A minibinder against 2-amino-4-hydroxy-6-hydroxymethyldihydropteridine pyrophosphokinase

The starting design was a 70-residue minibinder that sat with three strands and nearby loops against its target, 2-amino-4-hydroxy-6-hydroxymethyldihydropteridine pyrophosphokinase from Burkholderiales. All structures, and every gain, loss or lack of change described here, were computed rather than measured.

Target sequence: MRHRPASAGAAAAAPQETWPVPQPHRRPTDPAEAPPVGPPAFLAFIGLGGNLGDVSATLASAADAIGALPGTRLRAASSLYRSRPVDAEGPDYLNAVLALDCALAPGELMRALLRIEVEHDRQRPFRHAPRTVDLDLLWFGGAIRRSALLLLPHPRMDQRAFVLEPLAEVLDGLDLNSLPAAHPSLPVLPSSKERDLLAQAQGISPAGAFPLAIHKLV

Starting binder sequence: MPFARTYNLTAKEMERLVKDFKKKYKIEDDLDVVPYKIDSKTGRGQYYPYFLKKRDLDLFLEFYAAVKSR

Co-folded model of the target and the binder:
């Protein structure tokens, strides 16, 4: 059902209000009608965080689980970043951001992230302290969704240095020429000046490389 | 998950299409809609709406066809 406009060689392109049935005579501006195989993979960003136990190992395990999801492929991981908890009694957090190509629907990805969080709660070496890996869907291909269960883009990502610092790192490192979309949709971040001020105010600092095997990145 | 593909719409046109669809069929769920290959000069491109139920996809396809045949 994708995708081929009429040839421009003899006539103007035929961009119209046409649909999978859309080109007036069924085929000329749309391809011959095979059913769609599946959606394209979209670029998504996931925030990761944790503060108890072997956090580095936990984040690595979560990233592996995310990369194993059907229709997904990890593209990049940020460095780890340390942040202070709001509660002065808790340990510091480690945070990171993953970029992935994802052919799941945004809601499907969100549910998979919730399952991964639950799986990691069961793997805690001691069960008393609350320990979760936190997985946040920050961005999905330019989708805008405002529901009780899922907000896209994530509404507070531009206020949180523990998101912005790793996200900016990943964005700066993306190879835009390797992205599958002819016109990729990317988040627009606060200026580097604004991000620096937030990082200083919120006490965010680099904390080393993400513990991910390099061969798992594309 | 069931999905459709639309063609040659602006973001505003796609939002209207979804709004009218949900109103006509009393769809309460928010739909995931992901833009694809949006032409930067015209703002027109493809969108992938996703549906929780196969029934809703089938209704959307009928609705979309009717809207475009006007």
């Amino acid at each position: 059902m994708r995708h081929r406009p009429a040839s421009a060689g003899a006539a103007a392109a035929a961009p119209q209000e046409t649909w999978p049935v859309p080109q007036p005579h069924r085929r000329p501006t749309d391809p011959a009608e095979a059913p769609p195989v599946g959606p394209p993979a979209f670029l998504a960003f996931i925030g990761l965080g944790g503060n108890l136990g072997d956090v580095s190992a936990t984040l690595a395990s979560a990233a592996d689980a995310i990369g194993a999801l059907p229709g997904t492929r990890l593209r990049a991981a940020s460095s780890l970043y340390r942040s202070r908890p709001v509660d002065a009694e808790g340990p510091d957090y480690l945070n990171a951001v993953l970029a992935l190509d994802c052919a799941l629907a945004p809601g499907e990805l969100m549910r998979a992230l919730l399952r991964i969080e639950v799986e990691h709660d069961r793997q805690r070496p001691f069960r008393h302290a609350p320990r979760t890996v936190d997985l946040d869907l920050l961005w999905f291909g330019g989708a805008i969704r405002r529901s009780a269960l899922l907000l896209l883009p994530h509404p507070r990502m531009d206020q949180r240095a523990f998101v912005l610092e790793p996200l900016a790192e990943v964005l700066d490192g993306l190879d835009l020429n390797s992205l599958p979309a002819a016109h990729p949709s990317l988040p627009v971040l606060p200026s580097s000046k604004e991000r620096d001020l937030l990082a200083q105010a919120q006490g965010i600092s680099p904390a080393g490389a993400f513990p991910l095997a390099i061969h798992k990145l594309v | 998950m069931p999905f459709a593909r639309t063609y040659n719409l602006t973001a505003k046109e796609m939002e209207r299409l979804v709004k009218d669809f949900k109103k006509k069929y009393k769809i309460e769920d928010d739909l995931d809609v992901v833009p694809y290959k949006i032409d930067s000069k015209t703002g027109r491109g493809q969108y992938y709406p996703y549906f929780l139920k196969k029934r809703d996809l089938d209704l959307f396809l009928e609705f979309y066809a009717a809207v475009k045949s006007r």

On the binder's strands, F3, Y36, Y48 and Y50 together covered target G38, P39, P40 and F42, with Y50 also reaching A105 and P106. Binder V34 lay among target F42, P106, F140 and G141, and binder P35 against G141 and G142. In the binder's loops, M1 met target A105 and E108, and D30 met S147. Binder D32 rested against target P106 and R145, forming a salt bridge with R145 and a hydrogen bond to the G107 backbone. Each variant was made from, and compared with, the best design so far, called the working design.

The first variant combined Y to N at position 7, N to I at position 8, L to M at position 9 and Y to R at position 36, and was predicted to be strongly deleterious. Binder Y36 had lain against target P40 and F42, while the other three made little or no contact. The variant could not be placed reliably, perhaps because a charged side chain suited that nonpolar patch poorly.

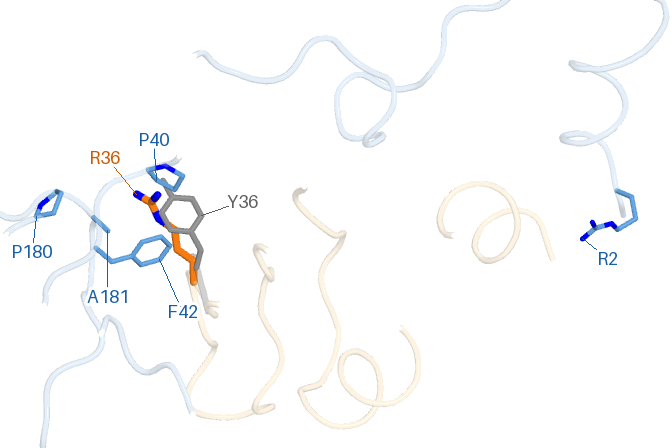
Y to R at position 36 near target P40 and F42, with the old side chain gray, the new one orange and target residues blue. Dashes in these pictures mark polar contacts in a single prediction; the discussion ignores those that don't recur across predictions.

Swapping A to I at position 4 and Y to E at position 7 was predicted to be beneficial. On the first strand, binder Y7 had grazed target T18 and D30, whereas neither new residue held a contact. The binder shifted, but the contacts did not explain the gain. Both swaps entered the working design.

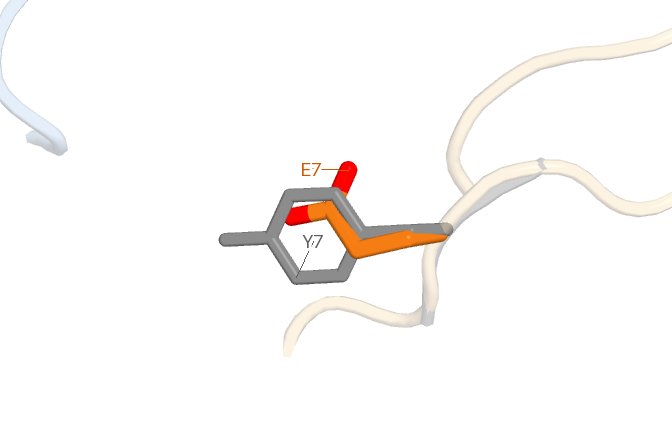
Y to E at position 7, with the old binder overlaid on the new pose.

A strongly deleterious effect was predicted for D to M at position 32, V to S at position 34, P to L at position 35 and Y to W at position 48. All four original residues had touched the target, and no dependable placement remained. Methionine could not keep the salt bridge to target R145, and serine offered less nonpolar surface to F42 and F140, though no single cause was isolated.

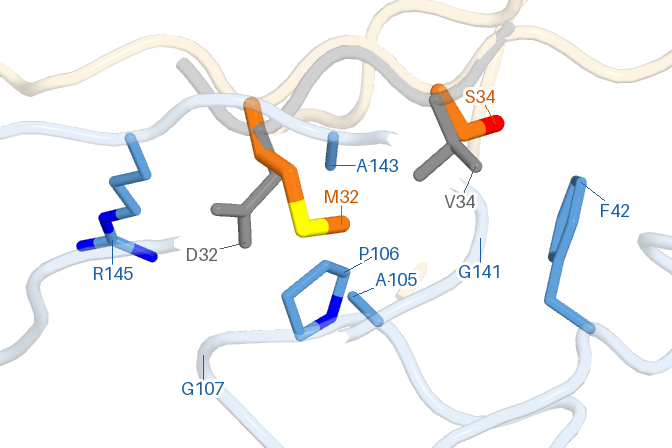
D to M at position 32 and V to S at position 34, overlaid on the earlier pose near target F42, P106 and R145.

A to F at position 11 with Y to L at position 48 was predicted to be strongly deleterious. Binder A11, in the first helix, had no stable contact, but Y48 had spanned target P39, P40 and F42. The binding mode became uncertain, possibly because leucine lacked the flat face that suits proline and phenylalanine rings.

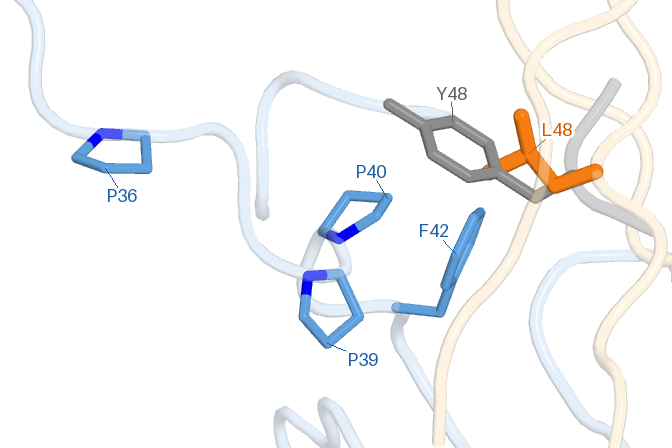
Y to L at position 48 beside target P39, P40 and F42.

The next variant carried R to M at position 5, M to L at position 14, E to G at position 15 and K to R at position 37, and was predicted to be deleterious. Binder R5 had brushed target P35, and binder K37 had formed a salt bridge with target E33. No clear placement emerged. Since arginine preserved the charge at position 37, glycine destabilizing the first helix was another possible cause.

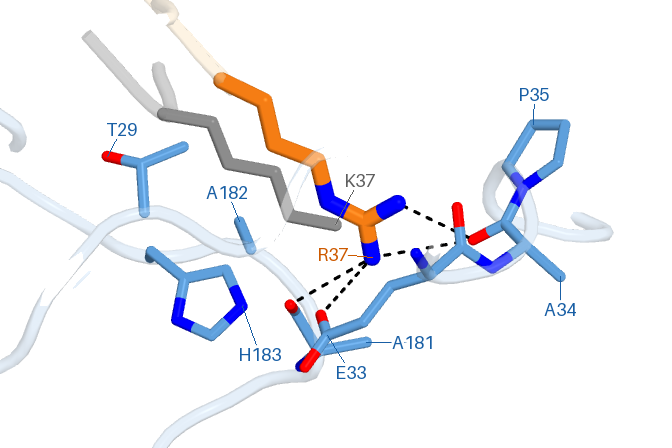
K to R at position 37 near target E33, A34 and P35.

For M to E at position 1 with V to M at position 18, the prediction was strongly deleterious. Binder M1 had rested on target E108, while V18 had no regular partner. Repulsion between the two glutamates may explain why the variant could not be positioned with confidence.

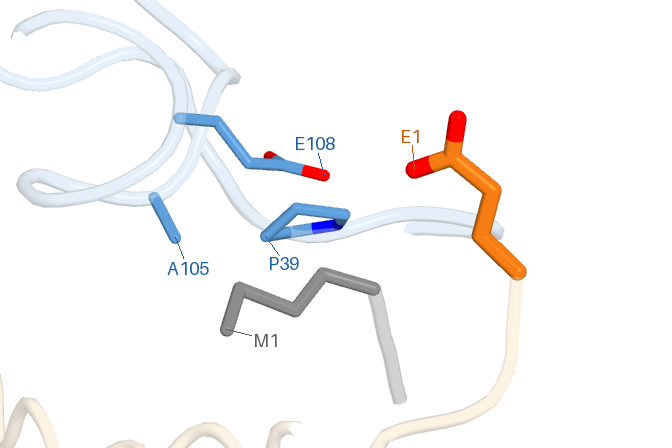
M to E at position 1, overlaid on the earlier pose near target P39, A105 and E108.

E to Q at position 15 and L to Y at position 59 were together predicted to be neutral. Although the binder moved, neither helical position engaged the target steadily before or after. The working design was retained.

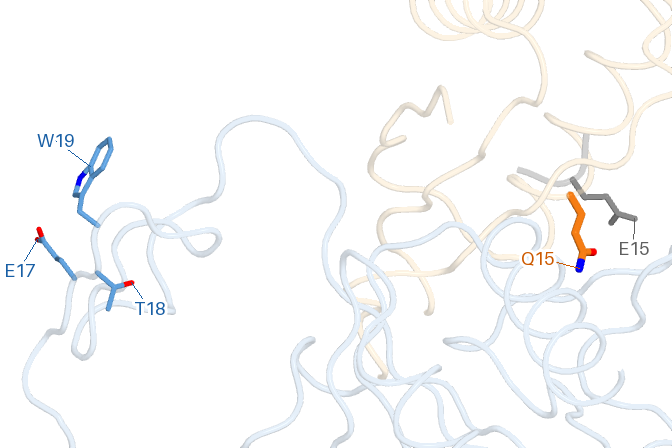
E to Q at position 15, with target E17, T18 and W19.

Combining D to G at position 30 with D to L at position 32 was predicted to be deleterious. Binder position 30 lost target S147, and L32 lay against target P106, A143, L150 and L152 without the former bonds to G107 and R145. As the binder shifted, its V33 gained a backbone hydrogen bond with target I144, and its V34 left P106. The new contacts apparently did not compensate for those lost.

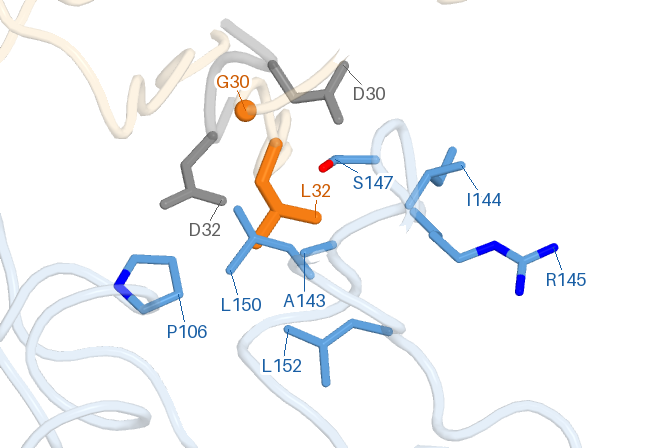
D to L at position 32 and D to G at position 30 near target P106, R145, S147 and L150.

The pairing of V to F at position 33 and I to S at position 38 was predicted to be strongly deleterious. Binder V33 had only skimmed target A143 and I144, and I38 had no lasting contact, yet the variant had no reliable placement. The contacts left this unexplained, although the binder's own fold may have suffered.

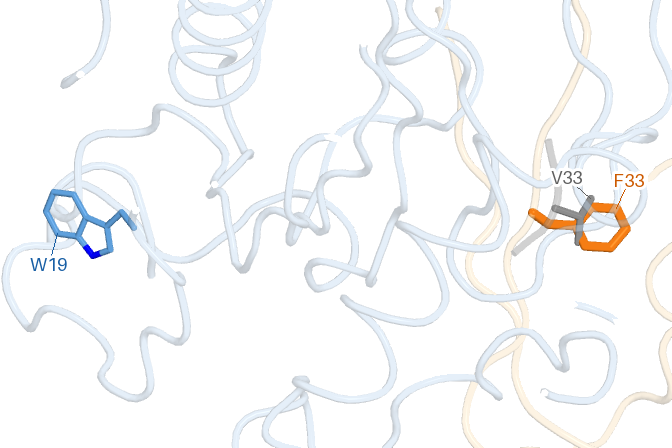
V to F at position 33, with target W19.

A deleterious effect was predicted for V to E at position 18 with D to S at position 39. The binder moved, but neither the helix position nor the loop position held the target in either design, so the contacts offered no explanation.

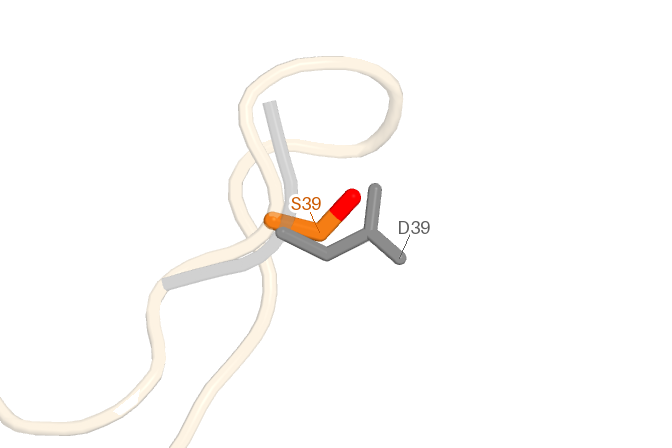
D to S at position 39, with the old binder overlaid on the new pose.

Together, M to W at position 14, E to Y at position 15, V to Y at position 34 and Y to E at position 48 were predicted to be strongly deleterious. Of these, only binder V34 and Y48 had engaged the target, both at F42 among other residues. The placement became uncertain. Tyrosine may have crowded the valine's site, and glutamate probably suited the nonpolar rings poorly.

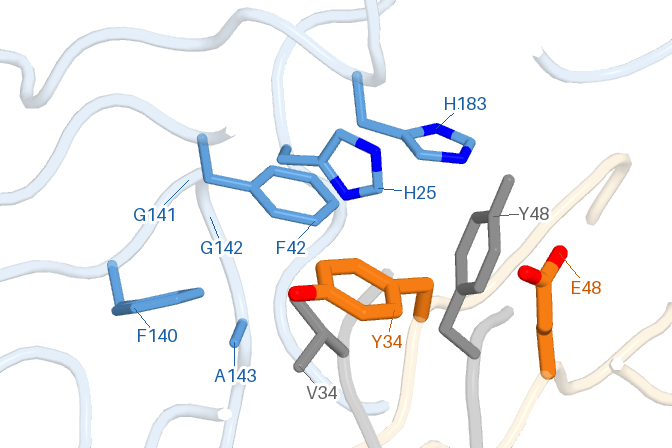
V to Y at position 34 and Y to E at position 48, with target F42, F140 and G141.

The variant with F to Y at position 3, L to A at position 31, D to E at position 32 and S to A at position 40 was predicted to be strongly deleterious. Binder F3 had covered target G38 and P39, and D32 had bonded to G107 and R145. No trustworthy arrangement remained. Glutamate kept the charge but may have been too long, though the added hydroxyl at position 3 or the other swaps could also have mattered.

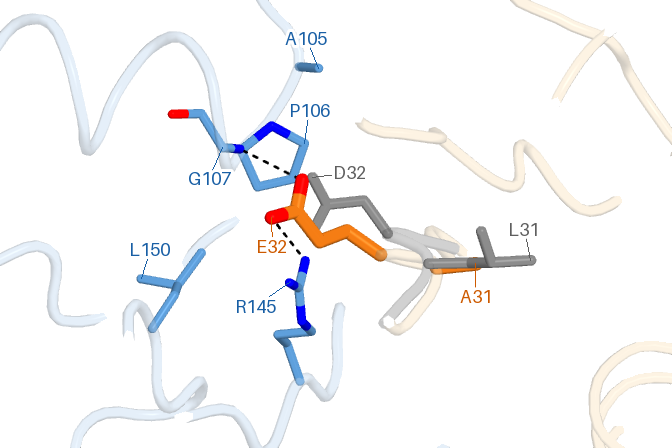
D to E at position 32 and L to A at position 31 near target P106, G107 and R145.

K to G at position 26, D to E at position 30, Y to H at position 47 and D to N at position 58 were jointly predicted to be beneficial. Where binder D30 had touched target S147, the longer E30 lay against R145 and formed a salt bridge. The binder shifted, and its Y50 left target P106. The bridge may have helped, but its effect could not be separated from the other three swaps, which made no stable contact. All four were carried forward.

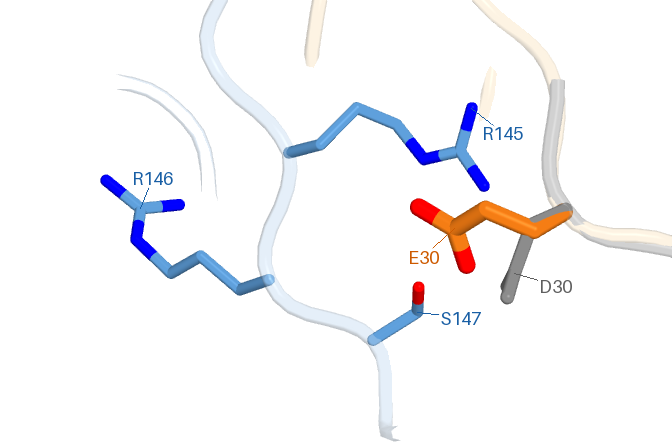
D to E at position 30 near target R145, R146 and S147, with the old binder overlaid on the new pose.

For D to A at position 32 with Y to R at position 50, a strongly deleterious effect was predicted. Alanine could not reproduce the bonds to target G107 and R145, and arginine replaced a ring that had covered target P39 and A105. Either loss might have accounted for the variant's uncertain placement.

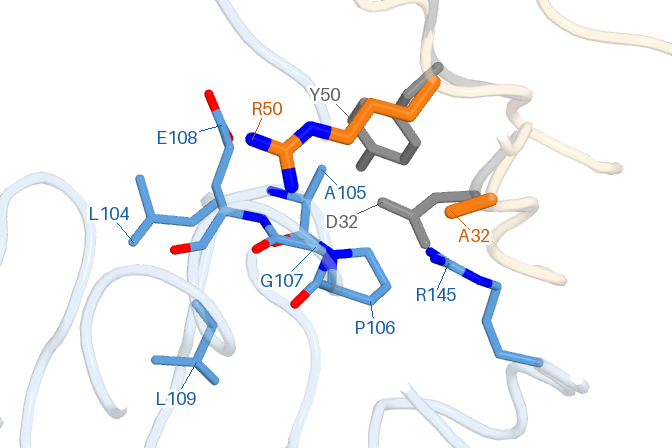
Y to R at position 50 and D to A at position 32, overlaid on the earlier pose near target A105, G107 and R145.

Swapping I to V at position 38 and Y to R at position 48 was predicted to be strongly deleterious. Binder I38 had no persistent contact, so the lost ring over target P39, P40 and F42 seemed the likelier reason that no clear binding mode emerged.

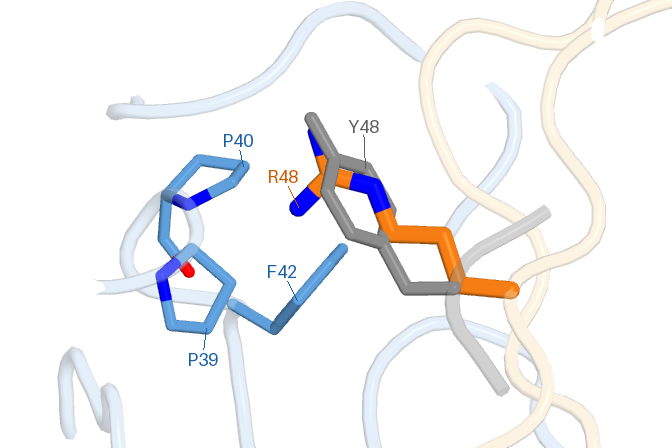
Y to R at position 48, overlaid on the earlier pose beside target P39, P40 and F42.

P to V at position 49 with K to E at position 54 was predicted to be beneficial. The binder shifted, but neither position held a contact before or after, leaving the gain unexplained at the interface. Valine suits strands better than proline and may have steadied the third strand between binder Y48 and Y50, although E54 in the second helix could also have contributed. Both swaps were kept.

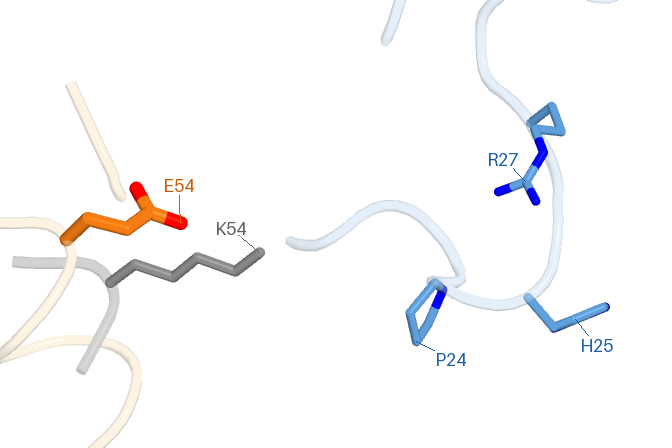
K to E at position 54, with target P24, H25 and R27.

This working design was the best overall, predicted to be far better than the start and with a confidently modelled interface. It carried I4, E7, G26, E30, H47, V49, E54 and N58.

Final binder sequence: MPFIRTENLTAKEMERLVKDFKKKYGIEDELDVVPYKIDSKTGRGQHYVYFLKERDLNLFLEFYAAVKSR

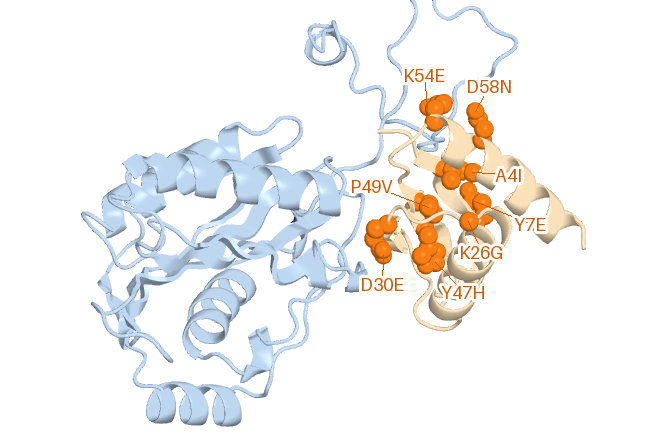
The final complex, with the target pale blue, the binder pale orange and side chains that differ from the start as orange spheres.

The predictions favored keeping the original interface while changing residues around it. That meant aromatic side chains at binder positions 3, 36, 48 and 50 over the nonpolar surface around target P39, P40 and F42, a compact valine at 34 against F42, P106 and F140, and proline at 35 against G141 and G142. They also favored methionine at binder position 1 beside target E108, and a short aspartate at 32 to engage both G107 and R145. Glutamate was accommodated at binder position 30, but in the final model it lay against target S147, without the salt bridge to R145.

The predictions disfavored every variant that replaced binder D32 or Y48, even with the similar glutamate or tryptophan. They likewise argued against charged side chains on the nonpolar patch, serine or tyrosine at position 34, and an acid beside target E108. Because swaps always came in groups, these preferences remained inferences about individual positions.